# Substitutions in an antibody Fv modelled against a STAS domain-containing protein

The starting design is an antibody Fv set against a STAS domain-containing protein from Planctomycetota. All structures and binding changes described here come from computational prediction, not from experiment.

Target: MAKYRHRTFEMFDFLEEAACALSSRSTRHEVESDDPKSWTFQHLVASRSAKMIHVKFKRKECLDSQLSIELRSDFSHLADSVVNDSRVLLDFAGLRGFSTECIDELKRFKAKLQSKGTRIVLCNLESAVRSSFFPHRLGNDRTSSGVS

Starting design: VH: DVQLQESGPSLVKPSQTLSLTCSVTGDSVDDDINSWIRKFPGNRLEYMGFVFDENFINYNPSLKSRISITRDTSKNQYYLDLNSVTTEDTATYYCANRDDEYWGQGTLVTVSA VL: DIVLTQSPATLSVTPGNSVSLSCRASQSVYNAVHWYQQKSHESPRLLIKYANKSASGIPSRFSGSGSGTDFTLSINSVETEDFGMYFCQQLFYLPLTFGGGTKLEIK

Backbone model:
């Protein structure tokens, strides 16, 4: 499956590819977290398994510029709860829209995670959401339809 | 309009499994946090747990060895199984979804011999 | 577990007056507090989401404020249908927990 070219984010078509990429780059570094297995935020739900944090959006909705402020709060609270050297998988399954303002908040979130040695990858972006990350589309966005 | 309806037995014997169904209309269980909450005599509310999907489940630690919350998206239902009940499990059981915004009517379950 | 302490346990008020109900968390839960009303023999009704957002269809006389550990539900000009139990709930740390409730009764 093709990894999309993006300046800031590592993106994968499918969850398994994203998870494999995170696991194969993992060191023998053991994270000792026994934090709650799943927890919720205003727009997010998260689940921890060892060093992997799987994050999804709770509803099939469009996150617009007004909702970006709430997403900022969610990302900030999630970043504060992440132990160092964790791996974050942000799963866009079900999300129908993601504004430019929300992408800016995701960039802030990534920067905060990087300061904690935590890598983030994205997966399962539907074409409308993925297009928000590529305002001048490359043809491969559409041709990834060979992977349903 | 989102509506939730609990169904199941109103009387369960000690040591048995309490099984309840939440039927949802007007929204999809696939897109929501689907939770079970109970209210004991004396007005104490306890959050039992939720299911979002099969990989995103959380149970109250006090119930973790006894509780299972599952869903069936084709029927738009989700379920509570509470094993090895005692009289201390007597309560009104509520299903709720969308971060506890929508609640069922509640069903009183009595555990007695 | 996060303990939510609601005060007062009972609040007597004459209709038309305003009241404030307190919910204090044992540690910061940021803005992740919901407020519910529960009348006798009814299910809880969500009033306020995430500290200060009104739930759908809730009268404007209900408002919420606070963050961190201290949260307040305000009811301006209490009406007779407002009497009942009020619960706060925190949604940030698992398990999710509820406060013990405040009974709002007619004076």
């Amino acid at each position: 499956m093709a990894k999309y070219r993006h300046r800031t984010f590592e993106m994968f078509d499918f969850l398994e590819e994203a998870a494999c990429a995170l696991s194969s780059r993992s060191t023998r570094h053991e994270v000792e977290s026994d934090d709650p297995k799943s927890w919720t935020f205003q727009h997010l739900v998260a689940s921890r398994s060892a060093k992997m944090i799987h994050v999804k959006f709770k509803r099939k909705e469009c996150l617009d510029s007004q909702l970006s402020i709430e997403l900022r709060s969610d990302f900030s609270h999630l970043a504060d709860s992440v132990v160092n050297d964790s791996r974050v998988l942000l799963d866009f399954a079900g999300l129908r829209g993601f504004s430019t303002e929300c992408i800016d908040e995701l960039k802030r979130f990534k920067a905060k995670l990087q300061s904690k040695g935590t890598r983030i990858v994205l997966c399962n972006l539907e074409s409308a959401v993925r297009s928000s990350f590529f305002p001048h589309r490359l043809g491969n966005d559409r041709t990834s339809s060979g992977v349903s | 309009d989102v509506q939730l309806q609990e169904s199941g037995p109103s009387l369960v014997k000690p040591s048995q499994t309490l099984s309840l169904t939440c039927s949802v209309t007007g929204d999809s269980v696939d897109d929501d946090i689907n939770s079970w909450i109970r209210k004991f005599p004396g007005n104490r509310l306890e959050y039992m747990g939720f299911v979002f999907d099969e990989n995103f489940i959380n149970y109250n630690p006090s119930l973790k060895s006894r509780i299972s919350i599952t869903r069936d998206t084709s029927k738009n239902q989700y379920y509570l199984d509470l094993n090895s009940v005692t009289t201390e499990d007597t309560a009104t059981y509520y299903c709720a979804n969308r971060d506890d915004e929508y609640w069922g009517q509640g069903t009183l379950v009595t555990v007695s011999a | 577990d996060i303990v939510l302490t609601q005060s007062p346990a009972t609040l007597s008020v004459t209709p038309g007056n305003s009241v404030s109900l307190s919910c204090r968390a044992s540690q910061s839960v940021y803005n992740a507090v919901h407020w519910y009303q529960q009348k006798s023999h009814e299910s809880p009704r969500l009033l306020i989401k995430y500290a200060n957002k009104s739930a759908s269809g809730i009268p404007s006389r209900f408002s919420g404020s606070g963050s961190g550990t201290d949260f307040t539900l305000s009811i301006n000009s209490v009406e007779t249908e407002d009497f009942g139990m009020y619960f706060c709930q925190q949604l940030f740390y698992l398990p999710l927990t509820f406060g013990g409730g405040t009974k709002l009764e007619i004076k």

Numbering is sequential along each chain. Binder residues are labelled VH or VL, and all others belong to the target.

VH Phe50, Phe52 and Phe56 cover a strand surface around Val45, while VH aspartates form salt bridges with Lys56, Lys58, Arg59 and Lys60. The VL loops meet Ser38, Phe41, Gln42 and the helical residues Glu70 and His77. This design is the first lead.

## VH p.Asp31Thr and VH p.Phe56Arg

VH Asp31 rests against Lys60, and VH Phe56 covers Val45, Ala46, Ser47, His54 and Lys56. This mutant is predicted to bind worse and is set aside. The threonine still meets Lys60, but the arginine touches only Lys56. Lost ring packing is a plausible cause, though the substitutions are not separated.

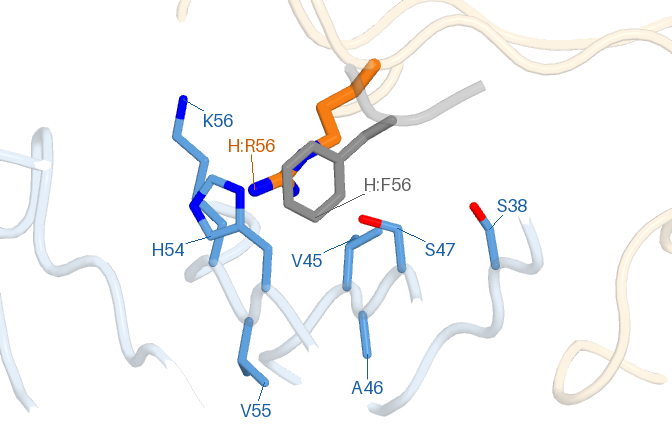
VH p.Phe56Arg near Val45, His54 and Lys56, with the old side chain gray, the new one orange and target residues blue. The close-ups each come from a single predicted structure, whose polar contacts are dashed; the text counts only contacts that most of the models share.

## VH p.Asp99Ala and VL p.Tyr50Arg

VH Asp99 forms salt bridges with Lys58 and Arg59, and VL Tyr50 lies against Gln42. The pair likely leaves complex formation unaffected and is not kept. The alanine only grazes Lys58, while the arginine contacts Phe41 and Gln42, and VH Asp30 switches from Lys60 to Arg59. Gains and losses may cancel.

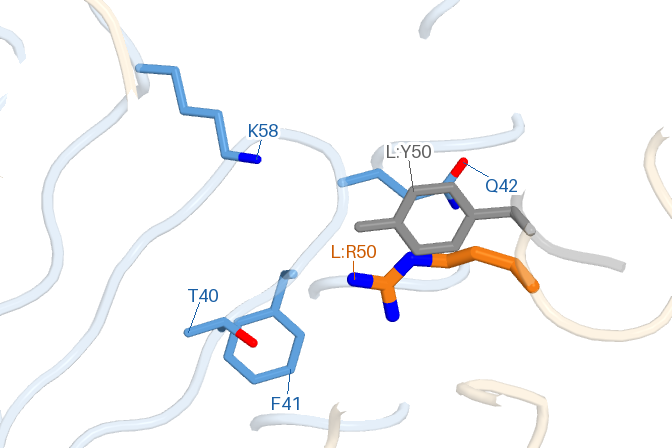
VL p.Tyr50Arg beside Phe41 and Gln42.

## VH p.Asn55Thr

VH Asn55 makes only glancing contact with Ser47. Threonine here appears favorable to predicted binding, and this mutant becomes the current lead. It hydrogen-bonds to Lys56, while VL Phe92 and VL Leu94 gain backbone hydrogen bonds with Thr40 and Ser38, respectively. The small polar side chain may help seat the whole Fv.

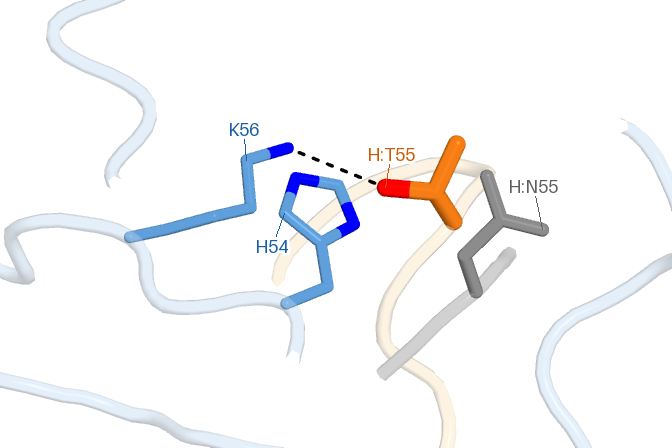
VH p.Asn55Thr beside His54 and Lys56.

## VL p.Leu96Tyr

VL Leu96 scarcely reaches Thr40. The substitution reduces predicted affinity and is dropped. Tyrosine packs against Thr40 and hydrogen-bonds to it, but both newly gained backbone hydrogen bonds disappear. Its bulk probably displaces the VL loop from the target strand.

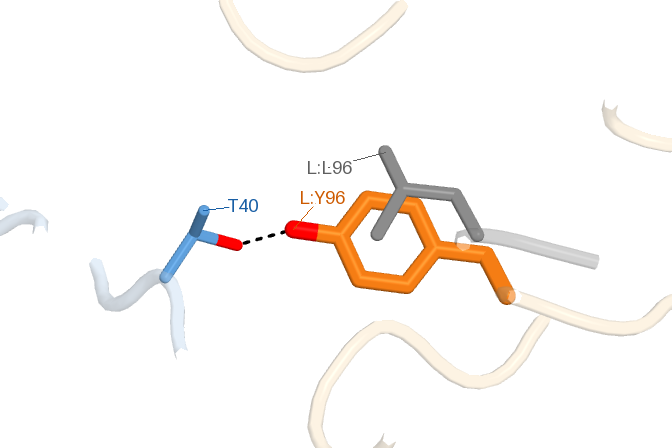
VL p.Leu96Tyr beside Thr40.

## VH p.Phe52Asp

VH Phe52 lies across Val45, Lys56 and Lys58. Introducing aspartate should make binding much weaker, so the current lead stands. Salt bridges with Lys56 and Lys60 replace the packing. The site seems to need nonpolar bulk against the lysines' hydrocarbon stems more than a complementary charge.

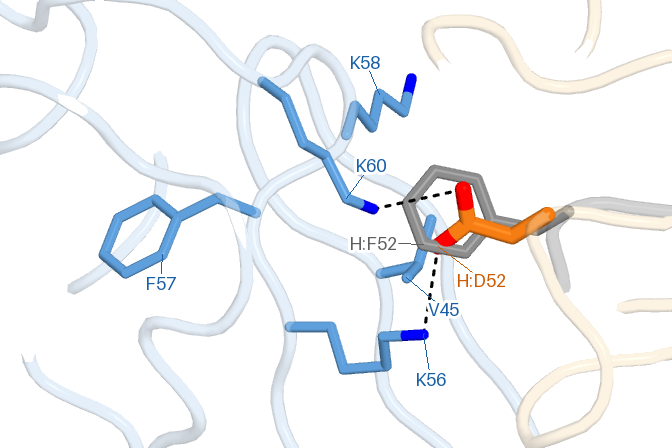
VH p.Phe52Asp among Val45, Lys56, Lys58 and Lys60.

## VH p.Asp30Leu

In the current lead, VH Asp30 only brushes Lys60. The mutant is predicted to bind about equally well and is not retained. Leucine finds no stable partner, suggesting that this position contributes little.

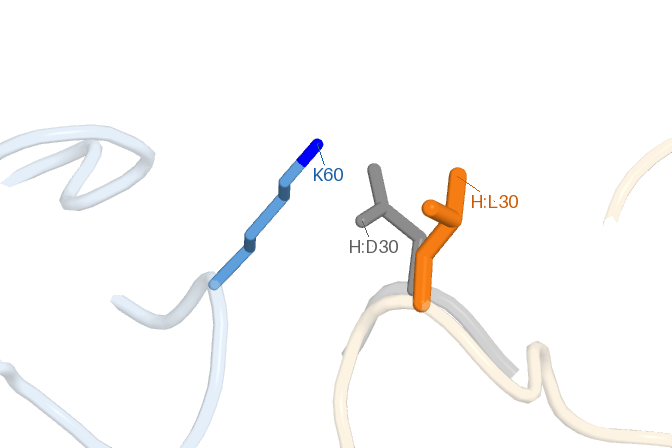
VH p.Asp30Leu near Lys60.

## VL p.Phe92Gly and VL p.Leu94Ile

VL Phe92 contacts Trp39, Phe41 and His77 and pairs with the Thr40 backbone, while VL Leu94 covers Ser38, Trp39 and Thr40. Together the substitutions likely disfavor complex formation, and they are discarded. Glycine barely reaches the target, and isoleucine holds only Ser38, keeping the backbone bond there. Either loss of packing could be responsible.

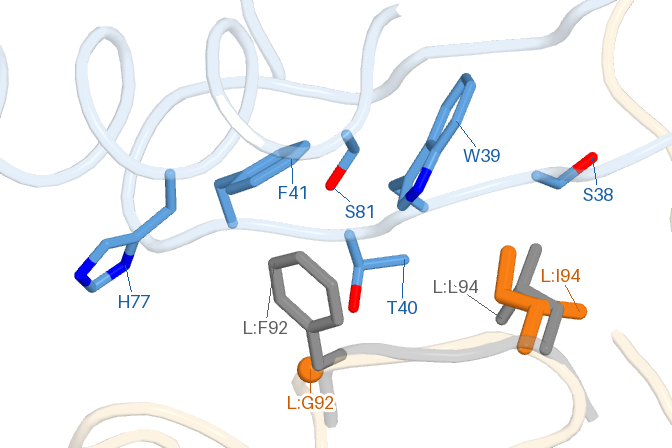
VL p.Phe92Gly and VL p.Leu94Ile near Ser38, Trp39, Thr40 and Phe41.

## VH p.Phe56Trp and VL p.Leu94Lys

VH Phe56 covers the patch around Val45, and VL Leu94 runs along Ser38 to Thr40. In the current lead, this pair seems strongly unfavorable to predicted binding and is not adopted. Tryptophan preserves the ring's contacts, whereas lysine touches only Ser38, and the backbone bonds at VL 92 and 94 are lost. This points to the lysine without isolating it.

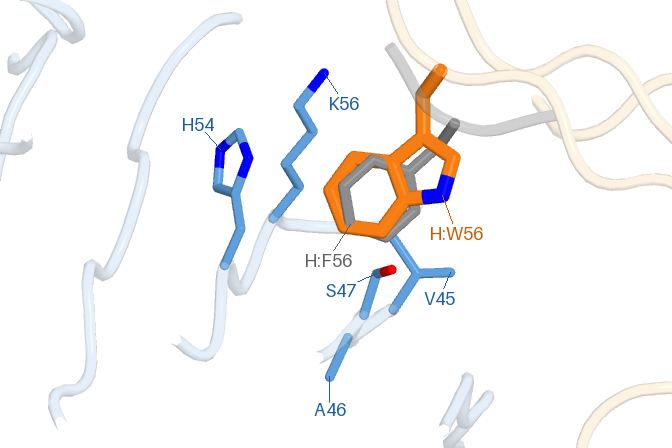
VH p.Phe56Trp against Val45, Ser47, His54 and Lys56.

## VL p.Tyr50Leu

VL Tyr50 now contacts Phe41 and Gln42 and hydrogen-bonds to the Phe41 backbone. The substitution lowers predicted affinity, leaving the current lead in place. Leucine retains only Gln42, so it may be too short to cover Phe41.

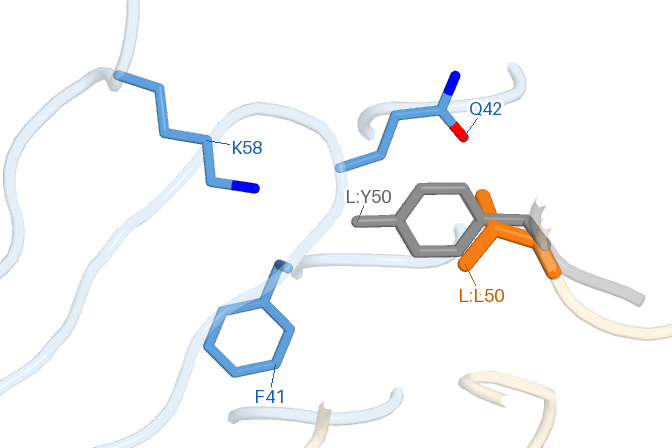
VL p.Tyr50Leu beside Phe41 and Gln42.

## VH p.Asp32Glu and VH p.Asp99Glu

VH Asp32 lightly touches Lys58 and Arg59, and VH Asp99 forms a salt bridge with Lys58. Lengthening both is expected to weaken binding, and neither is kept. The glutamates pair with Arg59 and Lys58, respectively, but packing elsewhere on Val45, Lys56 and Thr40 is lost. The longer acids may shift neighboring loops.

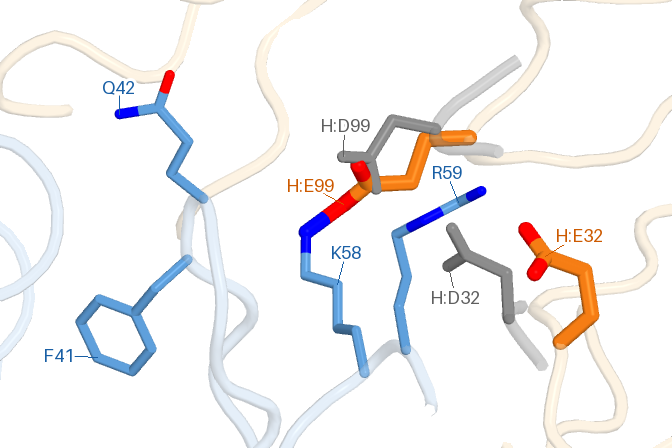
VH p.Asp32Glu and VH p.Asp99Glu near Lys58 and Arg59.

## VL p.Tyr30Val

VL Tyr30 sits against the helix at His77. The valine mutant is predicted to bind worse and is set aside. Valine still meets His77, but VL Phe92 no longer does. The larger ring may support packing along this edge.

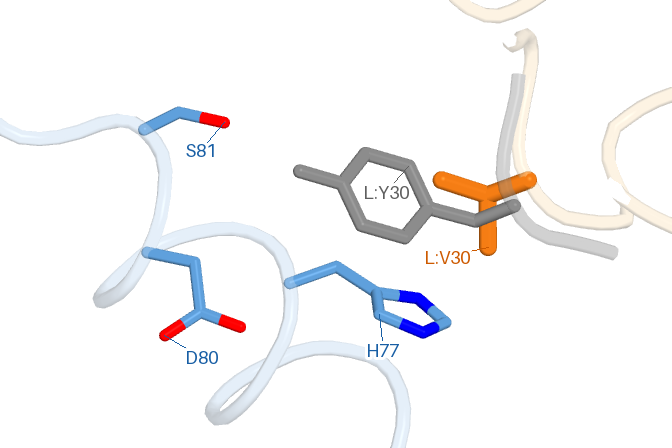
VL p.Tyr30Val near His77, Asp80 and Ser81.

## VH p.Phe52Leu and VL p.Ala32Leu

VH Phe52 contacts Val45, Lys56 and Lys58, while VL Ala32 has no stable partner. The pair likely favors complex formation and becomes the current lead. VH Leu52 keeps nonpolar contact with both lysines, and VL Leu32 reaches Phe41 as VL Tyr50 releases it. VH Asp31 also gains a backbone hydrogen bond with Lys60. A closer hydrophobic fit is plausible, but neither substitution can be credited alone.

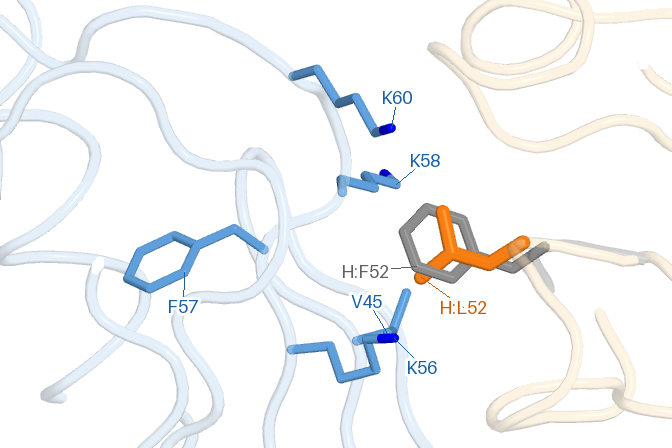
VH p.Phe52Leu among Val45, Lys56 and Lys58.

## VH p.Arg98His and VL p.Phe92Trp

VH Arg98 lies near the like-charged Arg59, and VL Phe92 contacts Trp39, Phe41 and the Thr40 backbone. These substitutions seem inconsequential for predicted binding and are not carried forward. Histidine packs against Arg59, and tryptophan keeps the old contacts while adding His77 and Ser81. The contacts do not explain the lack of gain.

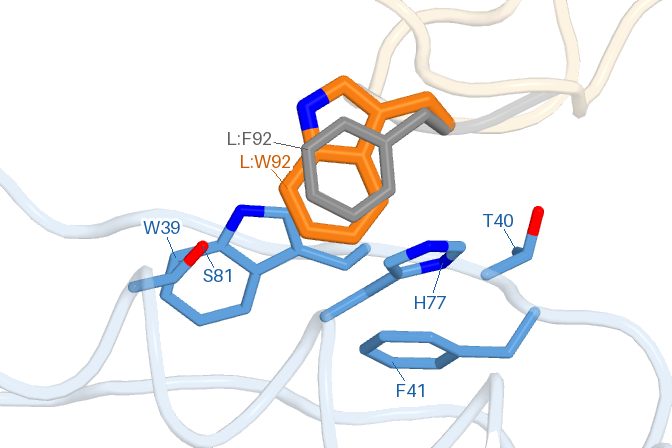
VL p.Phe92Trp among Trp39, Phe41, His77 and Ser81.

## VL p.Lys53His and VL p.Leu94Tyr

VL Lys53 forms a salt bridge with Glu70, and VL Leu94 lines Ser38 to Thr40. The double substitution reduces predicted affinity and is dropped. Tyrosine reproduces the leucine's contacts, but histidine leaves the target. The lost salt bridge is a likely contributor, although the larger ring may also fit poorly.

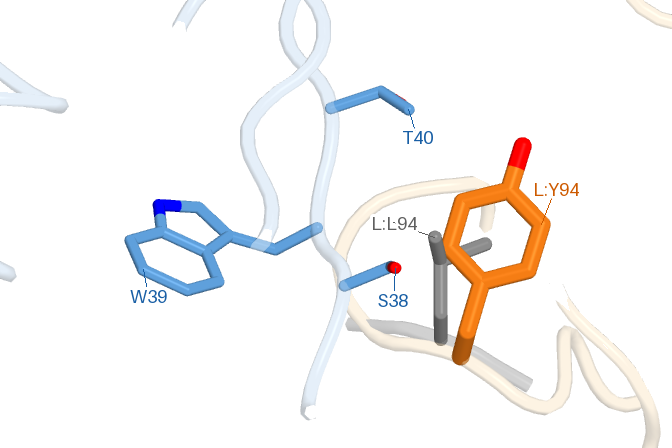
VL p.Leu94Tyr along Ser38, Trp39 and Thr40.

## VH p.Asp31Asn and VL p.Leu91Ile

VH Asp31 pairs with the Lys60 backbone and forms a salt bridge with Arg96, while the VL Leu91 backbone hydrogen-bonds to Thr40. Adding these substitutions should leave binding much the same, and the current lead stays. Both backbone bonds survive, and the lost Arg96 salt bridge appears dispensable.

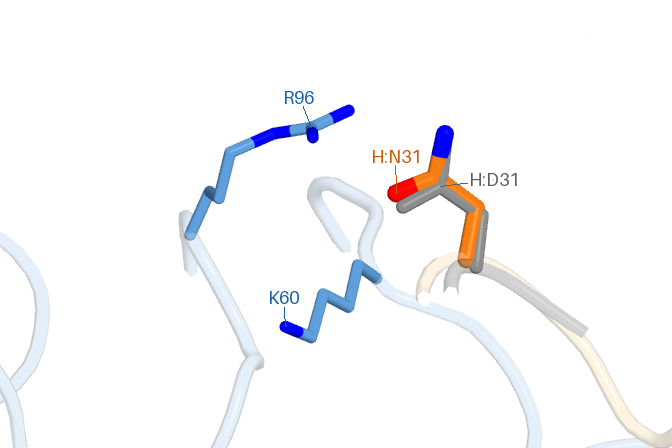
VH p.Asp31Asn near Lys60 and Arg96.

## VH p.Phe56Trp

VH Phe56 covers Val45, Ala46, Ser47 and Lys56. With tryptophan alone, the mutant is predicted to bind about as well and is not retained. The larger ring keeps these contacts and adds His54. This tolerance further implicates VL p.Leu94Lys in the earlier large loss, although the background differs.

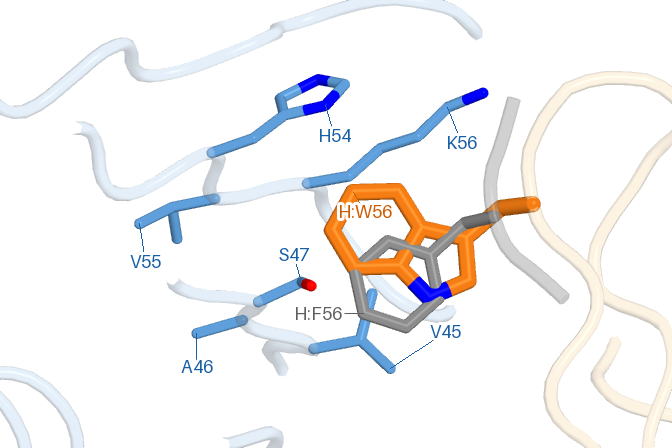
VH p.Phe56Trp over Val45, Ala46, Ser47, His54 and Lys56.

## VL p.Asn31Ser

VL Asn31 just grazes His77. Serine likely leaves complex formation unaffected and is not kept. It makes no lasting contact, consistent with a peripheral position.

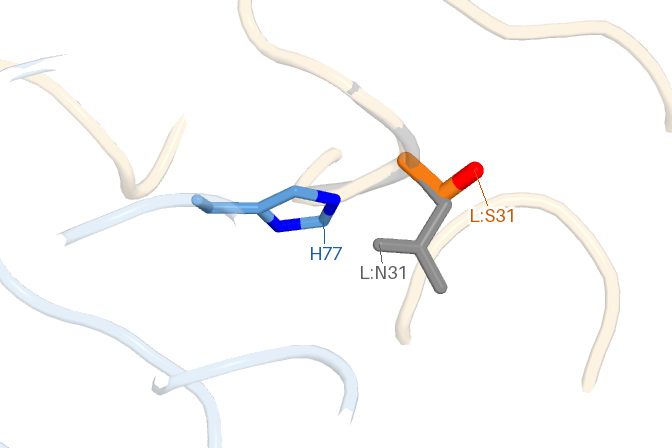
VL p.Asn31Ser near His77.

## Final design and what the predictions favor

The best design carries VH p.Phe52Leu, VH p.Asn55Thr and VL p.Ala32Leu. It is predicted to bind far better than the starting design, and its interface is modelled with confidence.

Final design: VH: DVQLQESGPSLVKPSQTLSLTCSVTGDSVDDDINSWIRKFPGNRLEYMGFVLDETFINYNPSLKSRISITRDTSKNQYYLDLNSVTTEDTATYYCANRDDEYWGQGTLVTVSA VL: DIVLTQSPATLSVTPGNSVSLSCRASQSVYNLVHWYQQKSHESPRLLIKYANKSASGIPSRFSGSGSGTDFTLSINSVETEDFGMYFCQQLFYLPLTFGGGTKLEIK

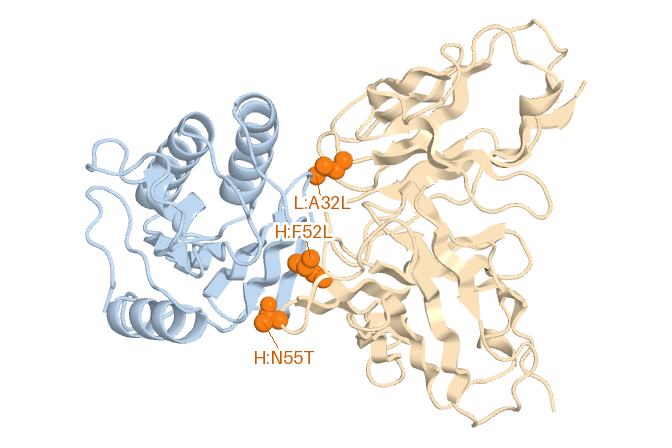
The final complex, with the target pale blue, the binder pale orange and side chains that differ from the start as orange spheres.

Along Lys56 and Lys58, the predictions favor a nonpolar side chain at VH 52 and a hydrogen-bonding threonine at VH 55, with an aromatic ring at VH 56 over Val45 to Ser47. Along Ser38 to Phe41, they favor backbone pairing supported by an aromatic residue at VL 92 and leucine at VL 94, although the evidence for both comes from paired substitutions. They also favor keeping Phe41 covered, as VL Leu32 does, with tyrosines at VL 30 and 50 and probably VL Lys53 opposite Glu70.

VH aspartates complement the basic loop, but several of their salt bridges appear dispensable, and VH 30 and VL 31 tolerate the changes tried. The predictions argue against trading nonpolar packing for charge at VH 52, and probably at VH 56 and VL 94. They also disfavor lengthening the acids at VH 32 and 99 together, or adding bulk at VL 96 that disrupts the backbone pairing.